Student: The target is an SMI1/KNR4 family protein from Streptomyces, possibly one domain of it. Its site combines helices, strands and loops, with acidic side chains among hydrophobic ones.

Target sequence: MTVLAEITALLGEPRFHWSDPEPWRALEAELGVRFPADYRAFVDAYGPVLVNDQLWFGHPGAQHGDLGRAIKADIEAWADVPEELAPPHPVGSAPGELLPWGSGSSGETVFFRIPATEGGDWRVGVVEHDEGTYEEHDMTFGAWMLAYLQGRDVTVCSRNFAPDGPFYRSIG

Starting nanobody: DVQLQASGGGSVQAGGSLRLSCVASQNVSRFPMMGWYRQVPGSQRERVALIANGKTHYAGSVEGRFTISRDNAKNSIYLQMNNLKPEDSAVYYCRAKSMYLYWGQGTQVTVSS

In silico complex, binder last:
């Protein structure tokens, strides 16, 4: 069973089925990155979406919920944050940096940690709003998302948002 | 989209006080970052005060005189400006990060000698 199939079993049938690869190609070219395939597949199936009234995902082809616009806004905002308030790695799209891709309703920013060396594994990092604590999970996107949907503490307070099981609302 | 409405500017004598307000169209308790910036004509906009990750930061030129605060019940942030100096004269803007980065329209502060 693919990781997307496992996600669908928990979250319910997706409402979107984006099939045009050009928005991804354009965004990837602009940022100089290649997003993990499992992340793209999830976003193509569900995005733009709010999961559990907590975790927001954009789509690079959407007018409302434009992922590229959101990523660039995060990079700009974090570049303006003084070092004493910033996460332990630079925010951006270069190797070793934190690439923002999502946000939580509690003020979290969710990142990919881009590997510093070519061929390394992409990880998921989270900065929570109130304490500014950074936590990095040695997980693929798919593993992280499954853990989140299963109620594991991979974001602050994930269990408190879906006591009756995972759900989503499409944006737009 | 978030709309930000800045207000509270005006004219005041040196040594005086003003309180700027910025009302957001959405709940501010969940914004990762909010701040106040100012601009004098012909200069770049400069950061005056920032709330990020539950913490505050101030430009050195205003530290000890200005206080940024947030009122979640009123969807607002404030800038309390005390002991104002003529060099504090500028257009002040609020900025918030939500899904995207949003700016309010400016409010003029003029401090006379």
């Amino acid at each position: 069973m693919t990781v997307l199939a496992e996600i669908t079993a928990l979250l319910g049938e997706p409402r979107f089925h984006w099939s045009d690869p050009e928005p991804w190609r354009a965004l990837e070219a602009e940022l100089g990155v290649r997003f993990p395939a499992d992340y793209r597949a999830f976003v193509d199936a569900y995005g733009p979406v709010l999961v559990n009234d907590q975790l927001w995902f954009g789509h690079p082809g959407a007018q409302h919920g434009d992922l590229g616009r959101a990523i660039k806004a995060d990079i700009e905002a974090w570049a303006d944050v003084p070092e004493e308030l910033a996460p332990p790695h630079p925010v951006g799209s270069a190797p070793g940096e934190l690439l923002p891709w999502g946000s939580g309703s509690s003020g979290e920013t969710v990142f990919f940690r881009i590997p510093a060396t070519e061929g390394g594994d992409w990880r998921v990092g989270v900065v929570e709003h109130d304490e500014g604590t950074y936590e990095e999970h040695d997980m693929t996107f798919g593993a992280w998302m499954l853990a989140y949907l299963q109620g594991r503490d991979v974001t602050v307070c994930s269990r408190n948002f879906a006591p009756d099981g995972p759900f989503y609302r499409s944006i737009g | 989209d978030v709309q930000l409405q800045a207000s509270g500017g005006g004219s005041v004598q040196a040594g005086g006080s003003l309180r700027l307000s910025c009302v957001a169209s959405q709940n501010v308790s969940r914004f990762p970052m909010m701040g106040w910036y100012r601009q004098v004509p012909g200069s770049q906009r400069e950061r005056v005060a920032l709330i990020a990750n539950g913490k505050t930061h101030y430009a050195g030129s205003v530290e000890g005189r200005f206080t940024i605060s947030r009122d979640n019940a009123k969807n607002s942030i404030y800038l309390q400006m005390n002991n104002l100096k003529p060099e504090d004269s500028a257009v002040y803007y609020c900025r918030a990060k939500s899904m995207y980065l949003y700016w309010g329209q400016g409010t003029q502060v003029t401090v006379s000698s």

Tutor: These structures and binding effects are model predictions, so experiments might show something different. Numbering runs sequentially along each chain rather than following an antibody scheme. We compare each design with the reference, the best so far.

Student: Would swapping the starting nanobody for Pro32→Asn + Met99→Ile improve it?

Tutor: In the binder, CDR1's Pro32 only grazes the target, and CDR3's Met99 rests on target Trp56. Yes, a predicted improvement, and our new reference. Asn32 hydrogen-bonds to target Thr109 and the Gly107 backbone, while Ile99 keeps the Trp56 contact. The added polar bonds may help, though neither substitution is tested alone.

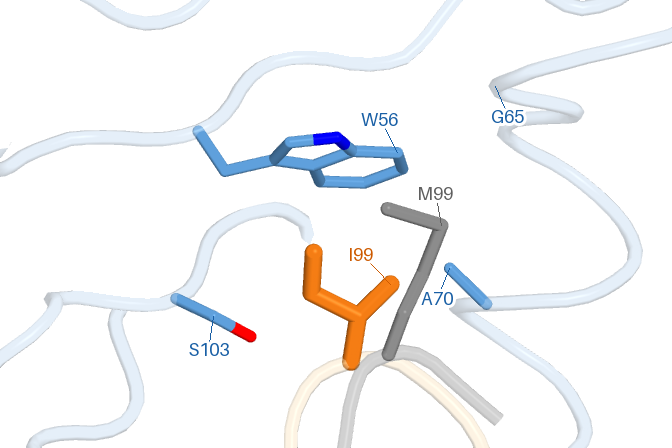
Met99→Ile near target Trp56 and Ala70, with the old side chain gray, the new one orange and target residues blue. Each close-up shows one of several predicted models, with close polar atoms joined by dashes; only those that persist from model to model count as bonds in the text.

Student: Does Asn32→Leu + Leu50→Tyr make a better or a worse binder?

Tutor: Asn32 makes those two hydrogen bonds, and CDR2's Leu50 touches target Pro82. A worse binder, by prediction. Leu32 meets target Gly107 and His129, bonding to the latter through backbone, and Tyr50 covers Val81 and Pro82. Losing asparagine's polar side chain may be the cost, but tyrosine's bulk could also contribute.

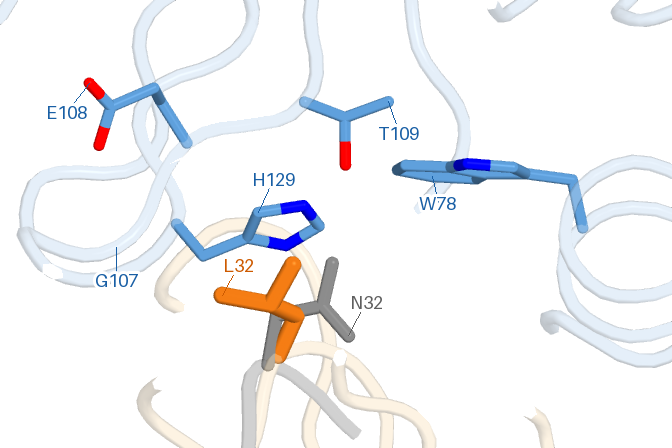
Asn32→Leu beside target Gly107, Thr109 and His129.

Student: I'm considering ordering Ala52→Val + Gly54→Ser. Does it bind better or worse than the reference?

Tutor: Both old CDR2 residues make little contact, Ala52 near target Leu85 and Gly54 near His129 and Asp130. Better; predicted binding improves, and both substitutions carry forward. Val52 reaches target Trp78, Val81 and Leu85, and Ser54 hydrogen-bonds to the Asp130 backbone. Filling out the hydrophobic patch, adding a bond beside it, or both could explain the gain.

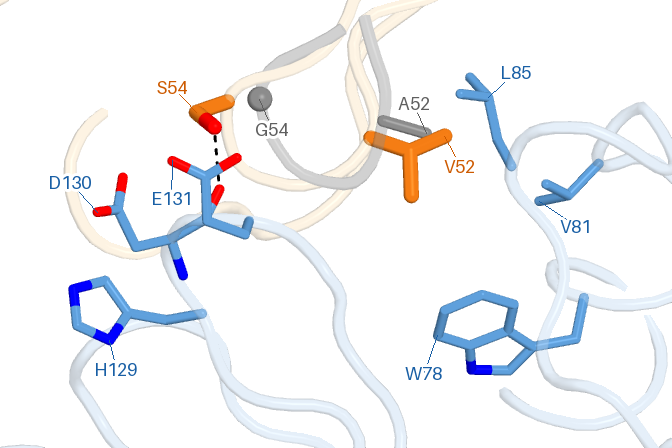
Ala52→Val + Gly54→Ser with target Trp78, Val81, Leu85 and Asp130.

Student: Is Val52→Phe + Tyr100→Asn enhancing, neutral or detrimental for affinity?

Tutor: Val52 sits on that patch, while CDR3's Tyr100 lies against target Arg69 and Ala70 and hydrogen-bonds to the Asp66 backbone. Strongly detrimental, in the model. Phe52 misses Val81, Asn100 retains only Arg69, and binder Asn32 loses its bond to Thr109. Asparagine is probably too short to replace tyrosine, and phenylalanine may fit the patch less well.

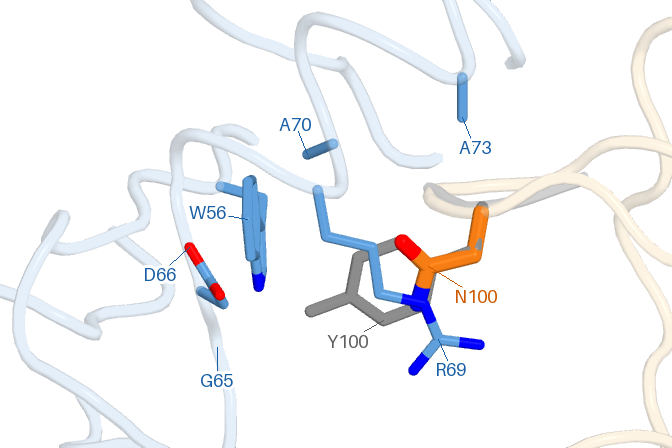
Tyr100→Asn near target Asp66, Arg69 and Ala70.

Student: I need something at least as good as the reference. Does Leu50→Tyr + Ile99→Phe + Tyr100→Ile clear that bar?

Tutor: Here Leu50 touches target Val81, Ile99 touches Trp56, and Tyr100 spans Asp66, Arg69 and Ala70. No, it is predicted to fall far short. The model cannot place this binder reliably, so there are no trustworthy contacts to explain the drop or single out a substitution.

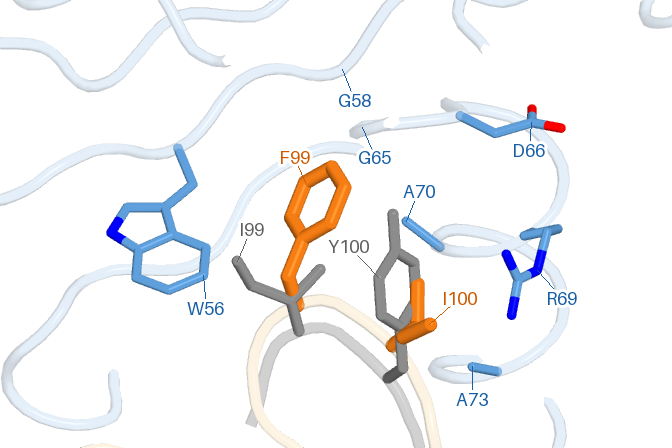
Ile99→Phe + Tyr100→Ile with target Trp56, Asp66, Arg69 and Ala70.

Student: Would replacing the reference with Asn32→Lys + Asn53→His + Lys97→Leu improve our hit?

Tutor: Asn32 contacts target Gly107 and Thr109, Asn53 touches His129, and Lys97 touches Ala77 and forms a salt bridge with Asp74. Yes, a computed improvement, and all three enter the reference. Lys32 takes over the Asp74 bridge and hydrogen-bonds to target Ser103. Leu97 lies along the target helix at Ala73, Asp74 and Ala77, while His53 bonds to the His129 backbone and touches Gly107 and Gly132. Plausibly, relocating the lysine keeps the acid paired while letting leucine cover the alanines, but the credit cannot be divided.

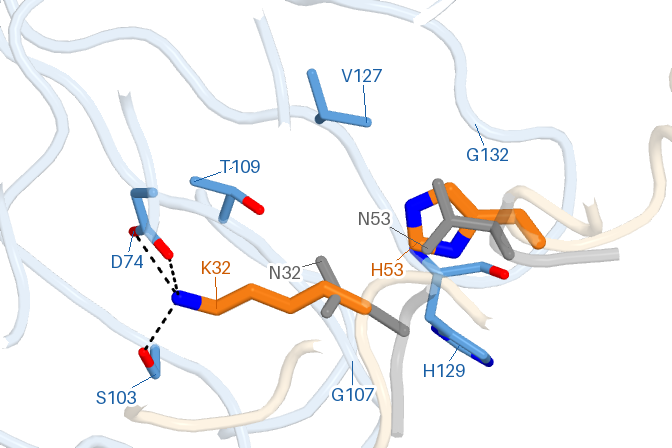
Asn32→Lys + Asn53→His among target Asp74, Ser103, Gly107 and His129.

Student: How about Lys32→Pro + His53→Asn + Ile99→Met: a better or a worse binder?

Tutor: Lys32 bonds to target Asp74 and Ser103, His53 bonds to His129, and Ile99 rests on Trp56. A much worse binder, the model predicts. These starting residues keep some packing, but those bonds vanish, as does binder Arg95's salt bridge to target Asp80. With leucine now at 97, neither position offers Asp74 a lysine, which may explain the size of the drop.

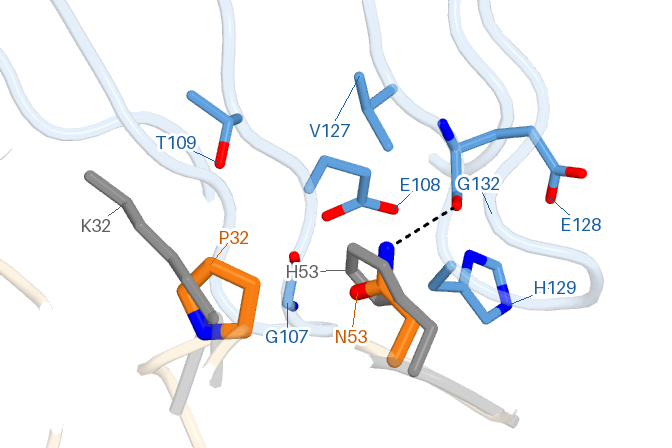
Lys32→Pro + His53→Asn near target Gly107, His129 and Gly132.

Student: If I order Arg30→Thr + His53→Gln + His57→Phe, should I expect better or worse binding?

Tutor: Arg30 skims the target around Ser105, His53 holds the His129 backbone, and His57 lies on Pro82, Glu84 and Leu85. Neither; expected binding is about the same, so the reference stays. Thr30 touches Ser105, Gln53 bonds to the Gly107 backbone instead, and Phe57 keeps histidine's partners. This looks like an exchange of comparable contacts.

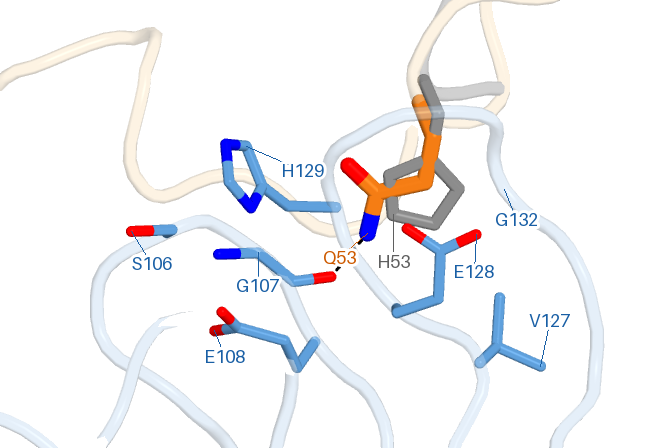
His53→Gln beside target Gly107, Glu128, His129 and Gly132.

Student: How would you classify Lys32→Arg + Ile99→Pro: enhancing, neutral or detrimental?

Tutor: Lys32 engages target Asp74 and Ser103, and Ile99 meets Trp56. Detrimental to predicted affinity. Arg32 keeps the salt bridge but hydrogen-bonds to Thr109 rather than Ser103, and Pro99 still touches Trp56. Elsewhere, binder His53 loses its His129 bond. Positive charge alone may be insufficient at 32, or proline may constrain CDR3 unfavorably.

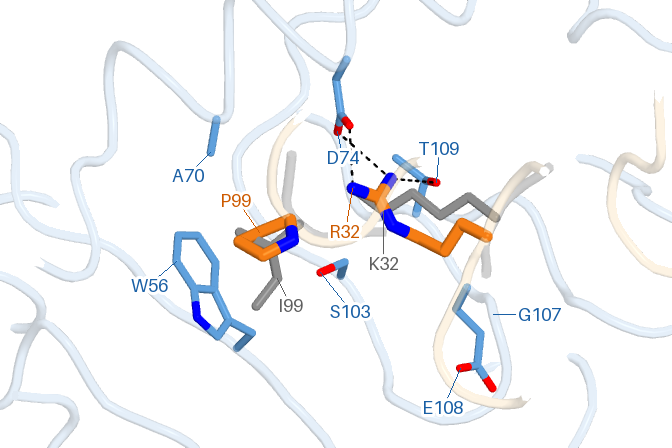
Lys32→Arg + Ile99→Pro with target Trp56, Asp74, Ser103 and Thr109.

Student: Is Lys32→Asn + Tyr100→Glu at least as good as the reference?

Tutor: Lys32 pairs with target Asp74, while Tyr100 contacts Asp66, Arg69 and Ala70. No, its modelled binding falls far below. Asn32 hydrogen-bonds to target Gly107, Glu108 and Thr109, and Glu100 forms a salt bridge with Arg69. These apparently cannot repay the loss of the Asp74 bridge together with tyrosine's packing and backbone bond.

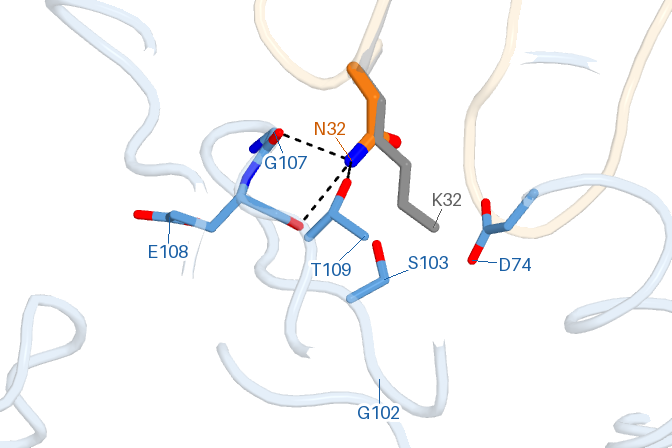
Lys32→Asn near target Asp74, Gly107, Glu108 and Thr109.

Student: Would switching to Lys32→Ser + Ser98→Asn + Ile99→Pro be an improvement?

Tutor: Lys32 bonds to target Asp74 and Ser103, which Ser98 hardly reaches, and Ile99 touches Trp56. No, a predicted setback. Ser32 keeps only Gly107, although Asn98 bonds to Ser103 and the Gly104 backbone, and Pro99 stays on Trp56. The missing salt bridge is a likely cost, but proline is again a possible contributor.

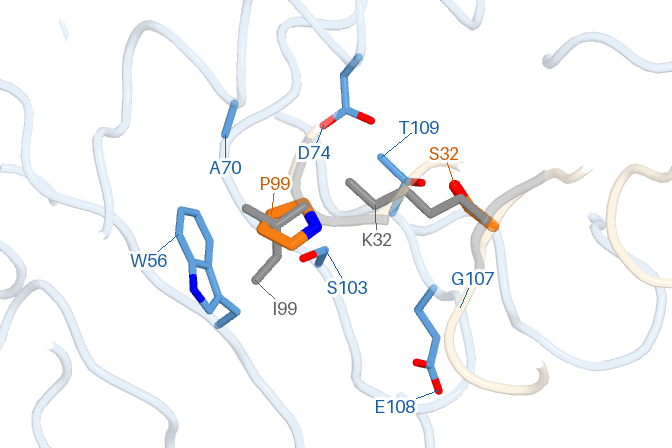
Lys32→Ser + Ile99→Pro with target Trp56, Asp74, Ser103 and Gly107.

Student: Does His53→Tyr + Arg95→Thr + Ile99→Phe leave us with a better or a worse binder?

Tutor: His53 bonds to target His129, Arg95 pairs with Asp80, and Ile99 lies on Trp56. A worse one, as computed. Tyr53 spreads across target residues including Trp78, Leu85 and Val127, but Thr95 makes no lasting contact, and Phe99 leaves Trp56 for Gly65. The CDR3 losses may outweigh anything the larger ring at 53 adds.

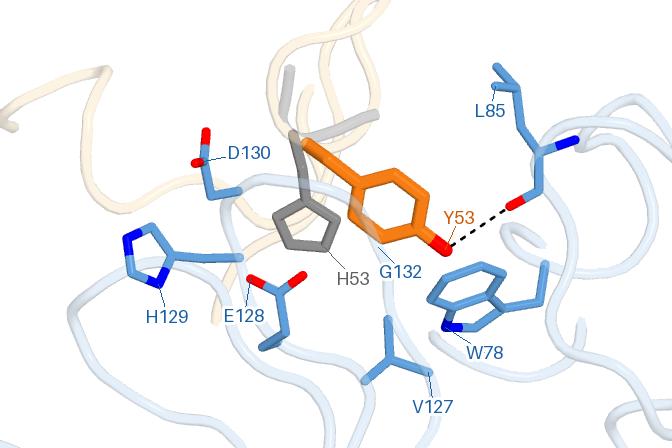
His53→Tyr among target Trp78, Leu85, Val127 and His129.

Student: Before I order Met33→Ile + His57→Tyr, does it bind better or worse?

Tutor: Met33 covers target Ala77, Trp78 and Val81, and His57 covers Pro82, Glu84 and Leu85. Neither; the prediction is about level, leaving the reference unchanged. Ile33 keeps the same partners, and Tyr57 retains Pro82 and Leu85. Both probably preserve the hydrophobic packing that matters here.

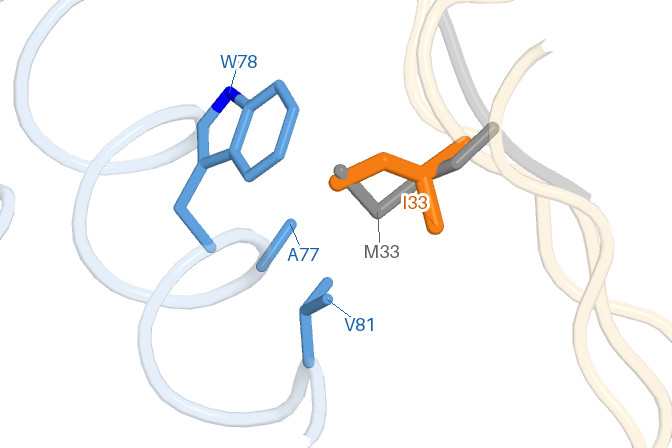
Met33→Ile against target Ala77, Trp78 and Val81.

Student: Is the effect of Arg95→Lys + Ser98→Asp enhancing, neutral or detrimental?

Tutor: Arg95 bridges to target Asp80, while Ser98 only brushes Asp74 and Ser103. Neutral for predicted affinity, so neither is kept. Lys95 preserves the bridge, and Asp98 stays at the margin. Either positive side chain seems to serve at 95, and 98 may be too loosely engaged for its new charge to matter.

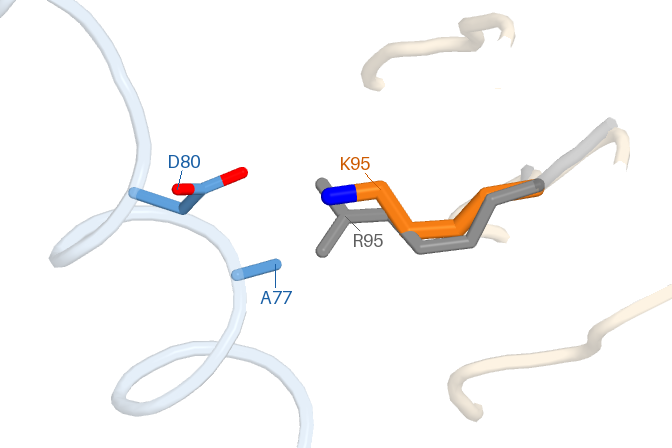
Arg95→Lys beside target Ala77 and Asp80.

Student: Does Leu97→Phe + Tyr100→Arg meet the standard the reference sets?

Tutor: Leu97 lines target Ala73, Asp74 and Ala77, and Tyr100 contacts Asp66, Arg69 and Ala70. No, it falls short in the model. Phe97 keeps leucine's partners, but Arg100 finds no stable contact, and binder Leu101 loses target Glu76. Removing tyrosine is the likelier cause, perhaps compounded by placing a positive charge near Arg69.

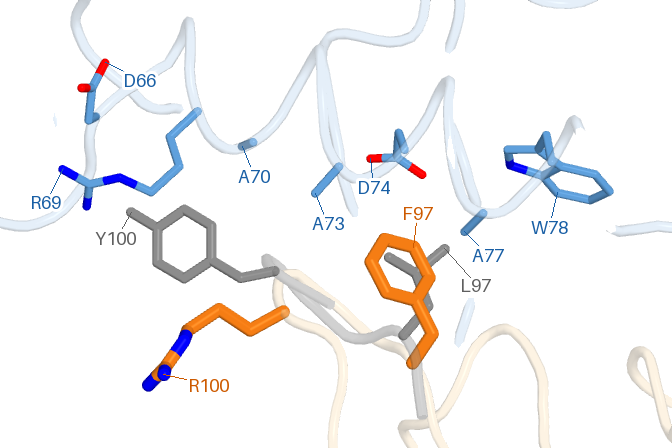
Leu97→Phe + Tyr100→Arg with target Asp66, Arg69, Ala73 and Ala77.

Student: Would trading the reference for Val52→Ile + Thr56→Ser improve matters?

Tutor: Val52 nestles against target Trp78, Val81 and Leu85, while Thr56 scarcely meets Leu85. No, it is a predicted lateral change, and the reference stands. Ile52 covers the same patch, and Ser56 remains peripheral. The patch seems to accept a slightly larger branched side chain without rewarding it.

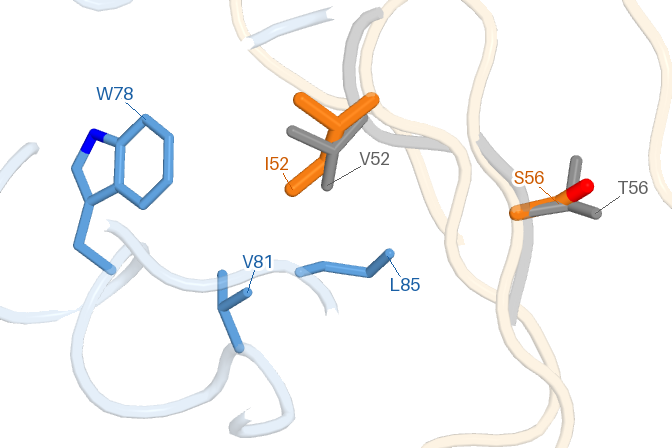
Val52→Ile + Thr56→Ser near target Trp78, Val81 and Leu85.

Student: Which design is best overall?

Tutor: The one carrying Pro32→Lys + Ala52→Val + Asn53→His + Gly54→Ser + Lys97→Leu + Met99→Ile. It is predicted to bind far better than the start, and its interface is modelled with confidence.

Final sequence: DVQLQASGGGSVQAGGSLRLSCVASQNVSRFKMMGWYRQVPGSQRERVALIVHSKTHYAGSVEGRFTISRDNAKNSIYLQMNNLKPEDSAVYYCRALSIYLYWGQGTQVTVSS

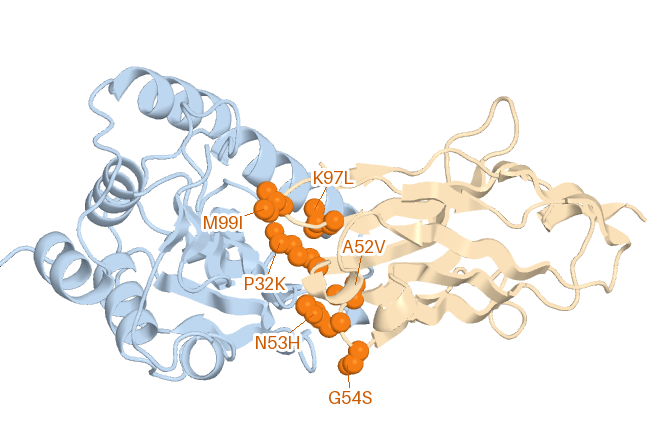
The whole final complex, with the target pale blue, the binder pale orange and side chains that differ from the start as orange spheres.

Student: What does this target want from a binder?

Tutor: The predictions favor a hydrophobic center flanked by partners for the target's acids. Binder positions 33 and 52 cover the patch around target Trp78 and Val81, with methionine or isoleucine at 33 and valine or isoleucine at 52. Lysine at 32 pairs with target Asp74, alongside leucine at 97. Arginine or lysine at 95 pairs with target Asp80, which framework Tyr37 and Arg47 also hold.

Around that center, they favor tyrosine at 100 for its ring and hydrogen bond, isoleucine at 99 against target Trp56, histidine or glutamine at 53 and serine at 54 for bonds to the target backbone, and a ring at 57. Binder positions 30, 56 and 98 appear more tolerant.

They disfavor designs that replace Tyr100, give up the salt bridge at 32 or 95, or put tyrosine at 50, phenylalanine at 52, or proline or phenylalanine at 99. Because every design combines substitutions, each of these preferences remains an inference.